The surface our binder covers is a largely helical face of the putative pterin-4-alpha-carbinolamine dehydratase from Mycobacterium, where hydrophobic side chains lie among charged ones, several of them acidic. The binder is a nanobody, and it meets this face mainly with its CDR1 and CDR3 loops.

Here is the target: MTVSTPEQHEQRASHDASEGKHNVCQGRLAALADAAVSEKLGALPGWQLLDMRLSRAFQCTNFDQSIDFMNRVASIANDINHHPDIAVLDKRSVRVTAWTRKLGYLTDIDFDLAASVEAMYATEFADRPAR

And here is the starting nanobody: QLQLVETGGGLVKPGGSLRLSCVVSDFNFNYFAMAWVRQAPGKELEWVSTIIAAGGTTYYEDSVRGRFTISTDNAKNTLYLQMSSLKPEDTAVYYCARAYIHSPTDIEGASPWGQGTQVTVSS

Modelled complex:
């Protein structure tokens, strides 16, 4: 049941509840310390740091499936408004690489993207035959 | 219109039950976590419950564990909160929100949010 770091606790939920919409403040865009990156990376088997970026290659059964997977990653990226590099390599491998360009390293949203891509891959693409 | 629409709030006596619904549109909630969050009058937002839709893993704030049940109906793109044994301290506006699988109880990152539905528990 982890919320935020102790230093950020007093700044949680700075939203004005009297407004017609309720938006949560996104203090999650701060660069992560290396210890936090190591811990969060441990929760994402198959992902690794490549050149200080969060990266994983996903295997697909054919080129059409690779393109379909890429489009699904794009849809997730649009939904969270955070966009990784996506590359189809060798027809059947799709590499997804995430980092926060404004900060030049990783933030919580990079790990949020990775976890959503994992859920999508597991439910839609893992162990499925090609069409 | 809104991507998340809550319904099912109302006035109920202590010990009663309500079922809240949240109809989701414009994204596939199977790729995300979905949460219920509440705000009592004059209080901060309080996380209530989260479900990771793909695996069905659920999380509950301690004060509601055993009384509230979060669930989904994927065919209807709908998130539910079944509330039982309601207490006056459960009185709040209840919101549904999209959360992230990697940080399922972190409401600071949740977006988008619904408009909320009022639950009032009173004698």
């Amino acid at each position: 049941m982890t919320v935020s770091t102790p230093e950020q606790h007093e700044q949680r939920a700075s939203h004005d509840a009297s407004e017609g919409k309720h938006n949560v403040c996104q203090g999650r865009l701060a660069a992560l310390a290396d210890a936090a990156v190591s811990e969060k990376l441990g929760a994402l088997p198959g992902w690794q740091l490549l050149d200080m970026r969060l990266s994983r290659a996903f295997q697909c059964t054919n080129f059409d499936q690779s393109i379909d997977f890429m489009n699904r990653v794009a849809s997730i990226a649009n939904d969270i408004n955070h966009h990784p590099d996506i590359a189809v390599l060798d027809k059947r491998s799709v590499r997804v690489t995430a980092w926060t360009r404004k900060l030049g390293y990783l933030t919580d949203i990079d790990f949020d993207l990775a976890a959503s891509v994992e859920a999508m891959y597991a439910t839609e693409f893992a162990d499925r035959p090609a069409r | 219109q809104l991507q998340l629409v809550e319904t099912g709030g109302g006035l109920v006596k202590p010990g009663g039950s309500l079922r809240l619904s949240c109809v989701v549109s414009d994204f596939n909630f199977n790729y995300f976590a979905m949460a219920w969050v509440r705000q009592a009058p004059g209080k901060e937002l309080e996380w209530v419950s989260t479900i990771i839709a793909a695996g069905g893993t659920t999380y509950y704030e301690d004060s509601v564990r055993g009384r509230f049940t979060i669930s989904t109906d994927n065919a209807k793109n709908t998130l539910y909160l079944q509330m039982s044994s309601l207490k006056p301290e459960d009185t709040a506006v209840y919101y549904c929100a999209r959360a992230y699988i990697h940080s399922p109880t972190d409401i600071e990152g949740a977006s988008p949010w619904g408009q909320g539905t009022q639950v009032t528990v009173s004698s």

Every structure, and every verdict on whether binding rises, falls or holds, is computed rather than measured. Residues are numbered sequentially along each chain, with no antibody scheme. Substitutions are always in the nanobody, and we compare each variant with the parent sequence, meaning the best design up to that point.

## Variant 1: position 32

We begin in CDR1 with Phe32 to Tyr. The phenylalanine rests against the target's Ile80 and Ser116. Predicted affinity increases, and Tyr32 joins the parent sequence. In a shifted pose, the tyrosine still touches Ser116 and hydrogen-bonds to target Asp79. Its hydroxyl probably gives that acid a partner while the ring continues to pack.

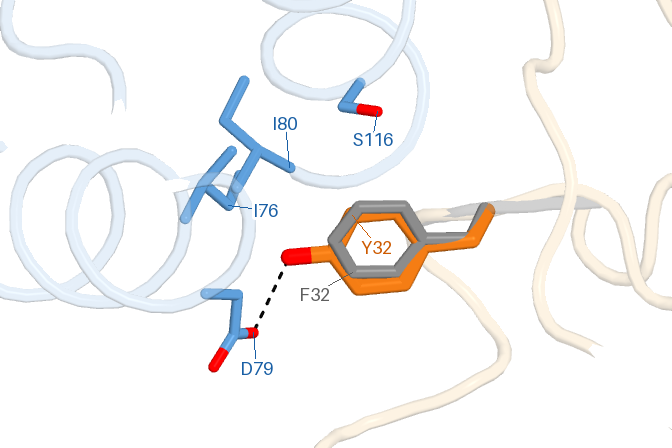
Phe32 to Tyr near target Asp79, Ile80 and Ser116, with the old binder laid onto the new pose, the old side chain gray, the new orange and target residues blue. Only one of the repeated predictions is pictured each time, with dashes for its possible hydrogen bonds; the text goes by what most predictions agree on, which may be fewer bonds.

## Variant 2: position 31

Next door is Tyr31 to Ile. This tyrosine hydrogen-bonds to target Arg72 and Glu124, lies against Ile76 and Met120, and bonds to Ser116 through its backbone. The variant comes out far behind in the prediction. The nanobody sits differently, with isoleucine touching target Ile76, Ala119 and Met120. Hydrophobic contact alone apparently cannot replace the ring and its hydrogen bonds.

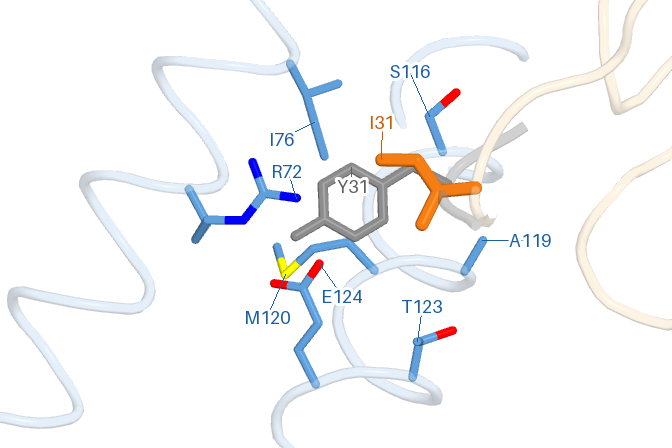
Tyr31 to Ile, with target Arg72, Ile76, Met120 and Glu124.

## Variant 3: position 32

Tyr32 to Thr replaces the residue touching target Asp79 and Ser116. This is computed to be very unfavorable, and no reliable binding pose emerges. Threonine keeps a hydroxyl, but is probably too short to do the ring's work.

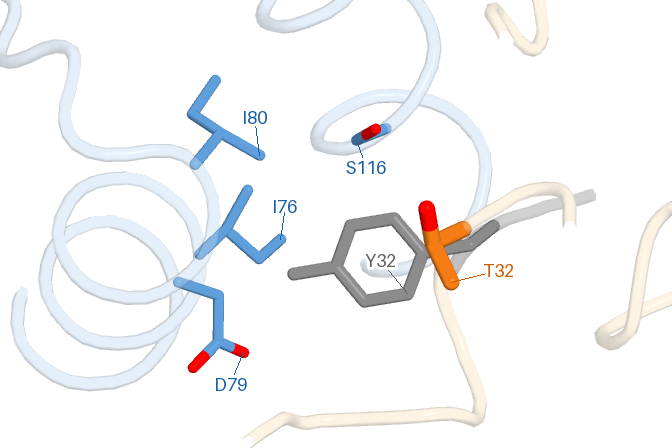
Tyr32 to Thr, with target Ile76, Asp79, Ile80 and Ser116.

## Variant 4: position 111

In CDR3, Ser111 to Asp changes a residue with no consistent target contact. Predicted affinity decreases sharply, and the nanobody's placement becomes uncertain. Added negative charge might suit this face poorly, but the contacts offer no explanation.

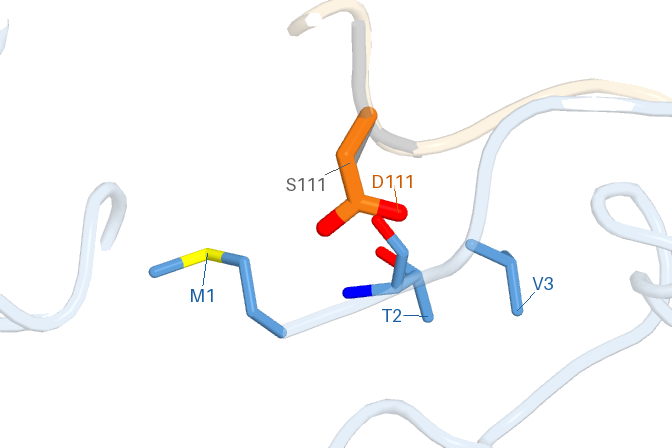
Ser111 to Asp, laid onto the parent's pose, with target Met1, Thr2 and Val3.

## Variant 5: positions 27 and 100

Now we have a pair, Phe27 to Ile in CDR1 and Tyr100 to Glu in CDR3. Phe27 grazes target Asp79, while Tyr100 leans on target Arg28 and Asp112. The pair is far inferior by the score and yields no dependable pose. Glutamate may repel Asp112, though we cannot separate the two substitutions.

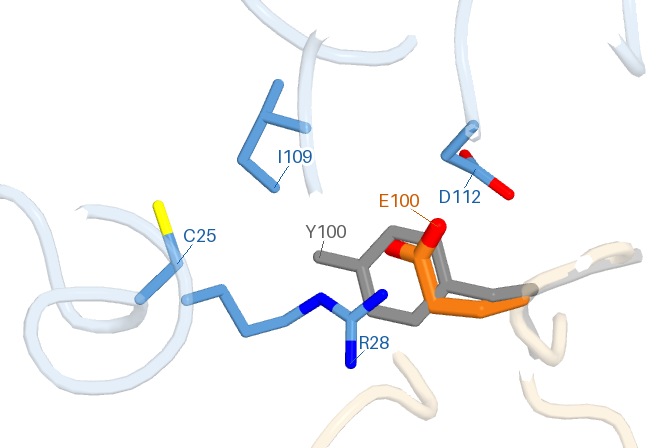
Tyr100 to Glu, laid onto the parent's pose, with target Arg28, Ile109 and Asp112.

## Variant 6: position 102

His102 to Gly removes a CDR3 side chain that meets target Lys40, Phe111 and Asp112. We expect a much weaker binder, and the model settles on no clear arrangement. Glycine presumably leaves a gap and may loosen the loop.

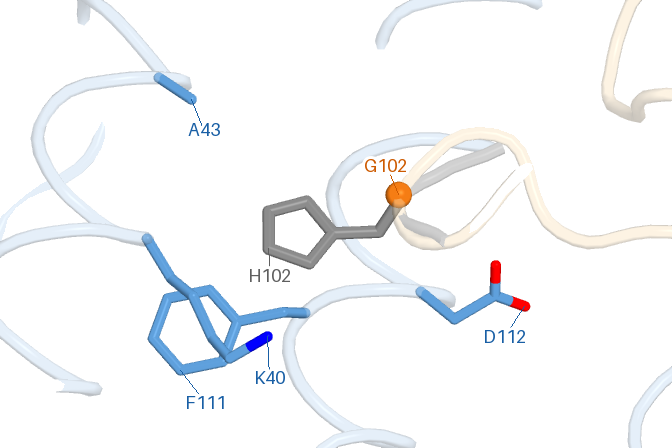
His102 to Gly, laid onto the parent's pose, with target Lys40, Phe111 and Asp112.

## Variant 7: position 102

His102 to Leu puts a branched hydrocarbon in place of that same histidine beside target Lys40, Phe111 and Asp112. It comes out far ahead in the prediction and is carried forward. The pose shifts, and leucine nestles against target Leu44, Phe111 and Ala115. That nonpolar patch likely suits leucine better than a polar ring.

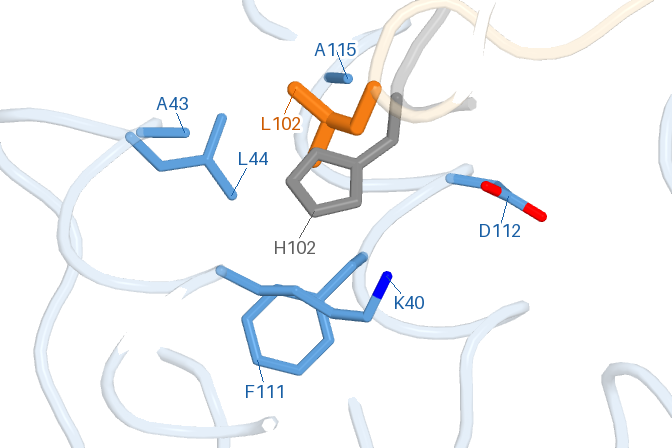
His102 to Leu, with target Lys40, Leu44, Phe111 and Ala115.

## Variant 8: positions 31 and 100

Take Tyr31 to Leu together with Tyr100 to Asn. Tyr31 engages target Ile76, Ser116, Met120 and Glu124, and Tyr100 touches target Arg28 and Asp112. Predicted affinity decreases steeply, with no trustworthy pose to inspect. Losing both rings may remove too much packing, but their shares are unknown.

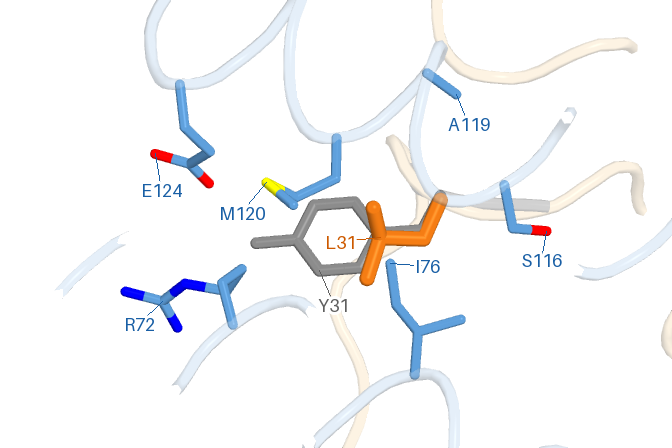
Tyr31 to Leu, laid onto the parent's pose, with target Ile76, Met120 and Glu124.

## Variant 9: position 109

Gly109 to Ser alters a CDR3 residue that makes no lasting contact with the target. The variant is inferior by the score. Serine makes none either, although the pose shifts and the nanobody's Tyr100 reaches target Ile109. These contacts leave the decline unexplained.

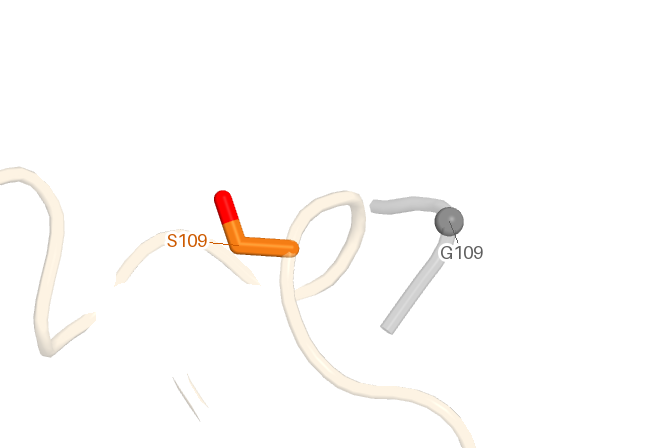
Gly109 to Ser, with the old binder laid onto the new pose and no target residue near enough to draw.

## Variant 10: position 100

Tyr100 to Gln exchanges the ring lying against target Arg28 and Asp112 for an amide. The substitution is computed to be unfavorable. As the nanobody shifts, its Tyr32 picks up target Ile76, but glutamine retains only Asp112. A broad ring probably covers this spot better.

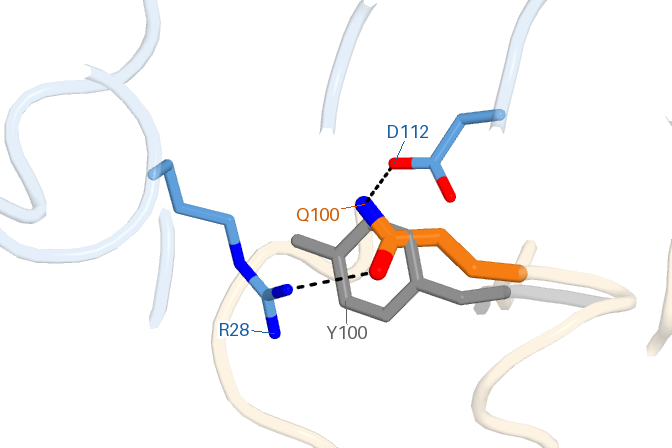
Tyr100 to Gln, with target Arg28 and Asp112.

## Variant 11: position 101

Ile101 to Val shortens the CDR3 side chain resting on target Ala115. This is expected to be a weaker binder. Valine still touches Ala115 in a shifted pose, so the extra carbon may simply give isoleucine a snugger fit.

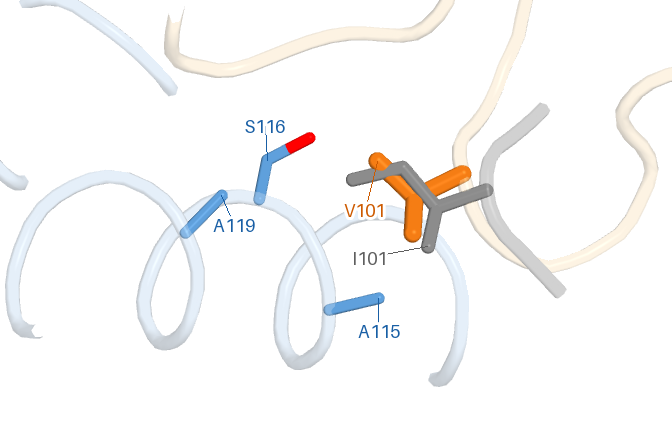
Ile101 to Val, with target Ala115, Ser116 and Ala119.

## Variant 12: position 98

At the base of CDR3 comes Arg98 to Pro. The arginine lies against target Asp79 and hydrogen-bonds to its backbone. The variant falls far behind in the prediction and cannot be placed with confidence. Proline cannot donate that bond and may also distort the loop.

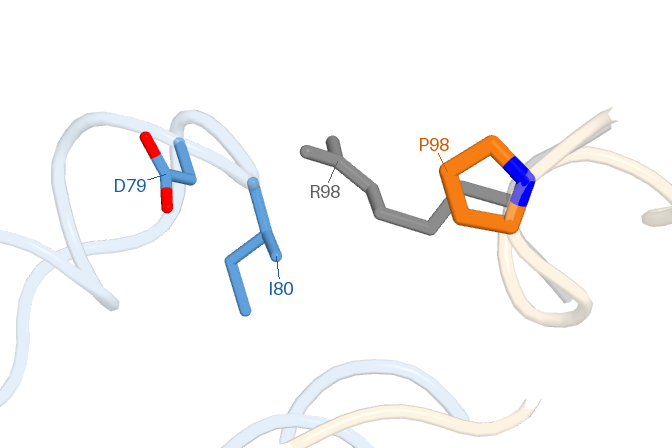
Arg98 to Pro, laid onto the parent's pose, with target Asp79 and Ile80.

## Variant 13: positions 55 and 109

Here Gly55 to Ala, in CDR2, accompanies Gly109 to Ser. Neither glycine touches the target consistently. The pair is superior by the score, and both enter the parent sequence. Neither new residue makes steady contact, but the pose shifts: Tyr100 gains target Ile80 and Ile109, while Leu102 loses target Leu44. Since Ser109 alone was unfavorable, Ala55 appears to make the difference, by itself or with the serine, perhaps through loop shape.

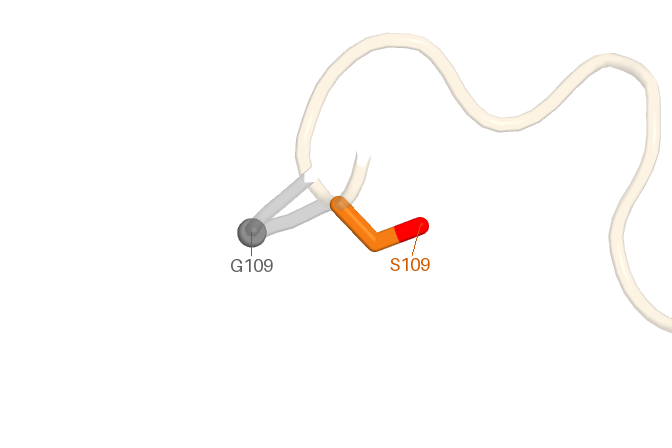
Gly109 to Ser, with no target residue near enough to draw.

## Variant 14: positions 100 and 102

Next, Tyr100 to Arg is paired with Leu102 to Trp. The tyrosine covers target Ile80, Ile109 and Asp112, and the leucine meets target Phe111 and Ala115. The pair is computed to be strongly unfavorable. In the shifted pose, arginine keeps only Asp112. Tryptophan spreads across target Lys40, Ala43, Leu44 and Ala115, and also meets Phe111 and Asp112, with hydrogen bonds involving backbone atoms. So a wider footprint guarantees nothing. Lost tyrosine packing, crowding by tryptophan or both could be responsible.

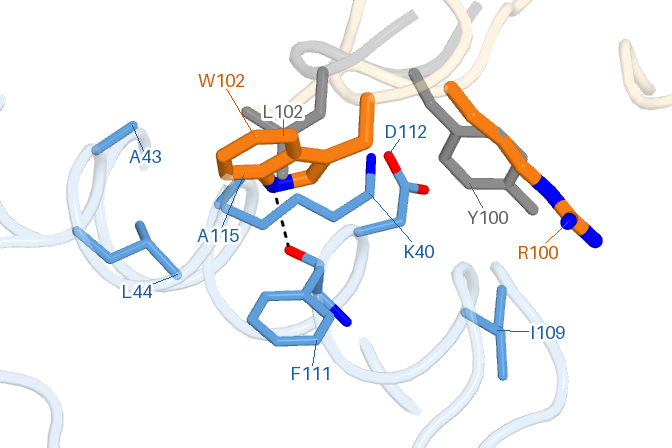
Tyr100 to Arg and Leu102 to Trp, with target Leu44, Ile109, Phe111 and Asp112.

## Variant 15: position 98

Arg98 to Tyr puts a ring where arginine bonds to the backbone of target Asp79. Predicted affinity decreases greatly. The nanobody adopts another pose, in which tyrosine finds no stable contact. Taken with proline, this suggests that arginine's reach and hydrogen bond both matter.

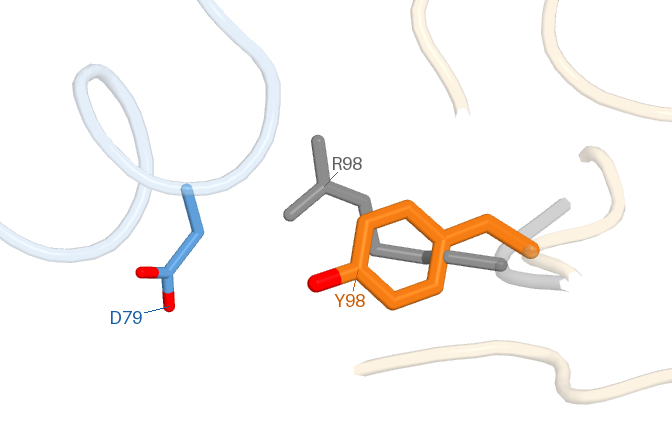
Arg98 to Tyr near target Asp79, with the old binder laid onto the new pose.

## Variant 16: positions 26 and 100

Asp26 to Gly, in CDR1, comes with Tyr100 to Asn. Asp26 just brushes target Asp79, while Tyr100 sits on target Ile80, Ile109 and Asp112. The variant comes out behind in the prediction. Gly26 remains marginal, and Asn100 holds only Asp112. With the shift in pose, Leu102 regains target Leu44 and Arg98 loses its packing against Asp79. The missing ring is a plausible cause, though it is not isolated here.

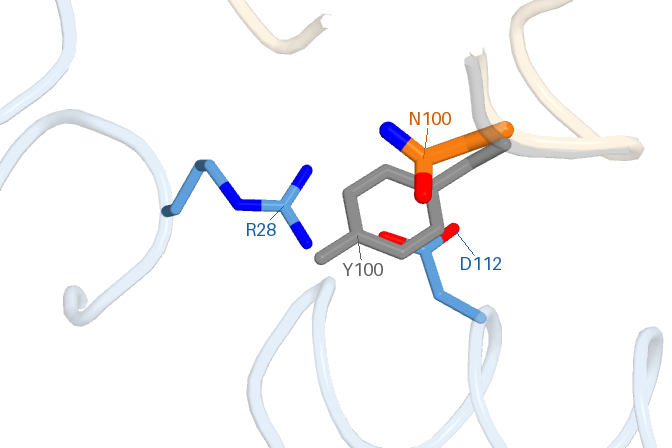
Tyr100 to Asn near target Arg28 and Asp112, with the old binder laid onto the new pose.

## Variant 17: position 31

Tyr31 to Leu now appears alone, replacing the residue that bonds to target Arg72, Glu124 and Ser116 and covers Ile76 and Met120. We expect a far weaker binder. Leucine touches target Ile76, Ala119 and Met120 without those hydrogen bonds. The pose shifts too: Arg98 trades target Asp79 for Ile80 and a salt bridge with Asp112, Tyr100 gains target Asp108, and the nanobody's Ala54 leaves target Ala119. As with isoleucine, an aliphatic side chain seems to do only part of tyrosine's job.

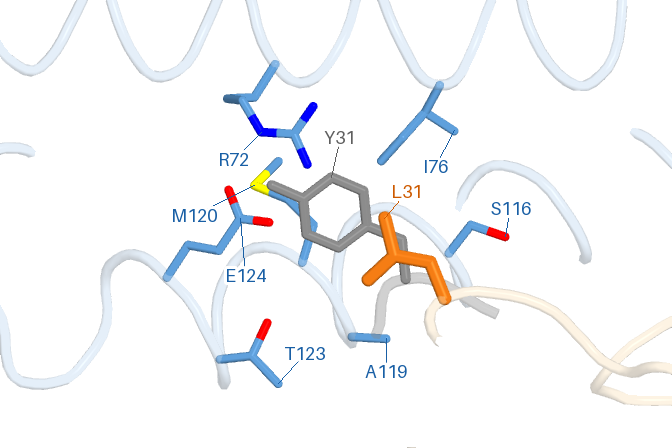
Tyr31 to Leu, with target Arg72, Ile76, Ala119, Met120 and Glu124.

## What this target asks for

The best design overall is variant 13, which carries Phe32 to Tyr, Gly55 to Ala, His102 to Leu and Gly109 to Ser. It comes out far ahead of the start in the prediction, with a confidently modelled interface.

Here is its sequence: QLQLVETGGGLVKPGGSLRLSCVVSDFNFNYYAMAWVRQAPGKELEWVSTIIAAAGTTYYEDSVRGRFTISTDNAKNTLYLQMSSLKPEDTAVYYCARAYILSPTDIESASPWGQGTQVTVSS

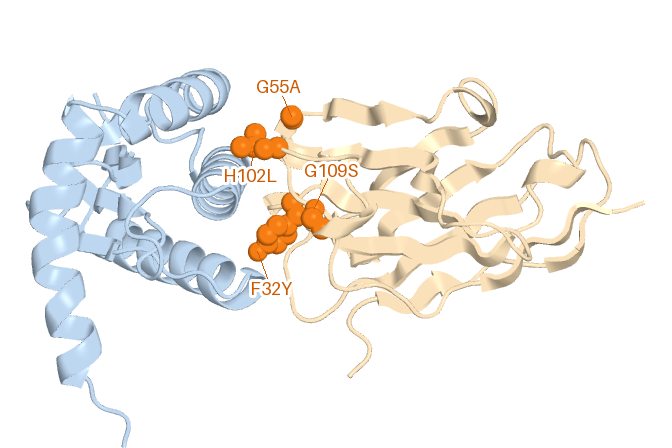
The whole final complex, with the target pale blue, the nanobody pale orange and side chains that differ from the start as orange spheres.

In CDR1, the predictions favor tyrosines that both pack and hydrogen-bond. Tyr31 covers target Ile76 and Met120 while bonding to Arg72 and Glu124, and Tyr32 bonds to target Asp79.

In CDR3, they favor Arg98 reaching the backbone of target Asp79, and the ring of Tyr100 across target Ile80, Ile109 and Asp112. Beside it they prefer medium-sized hydrophobic residues, Ile101 on target Ala115 and Leu102 on target Phe111 and Ala115. CDR2 adds a small contact from Ala54 to target Ala119, while the nanobody's Ala55 and Ser109 are supported only as a pair.

They argue against aliphatic replacements for Tyr31, giving up the rings at 32 and 100, proline or tyrosine at 98, valine at 101, glycine at 102 and aspartate at 111. On this face, the predicted preference is for side chains that cover the hydrophobic patches and still reach the polar groups around them.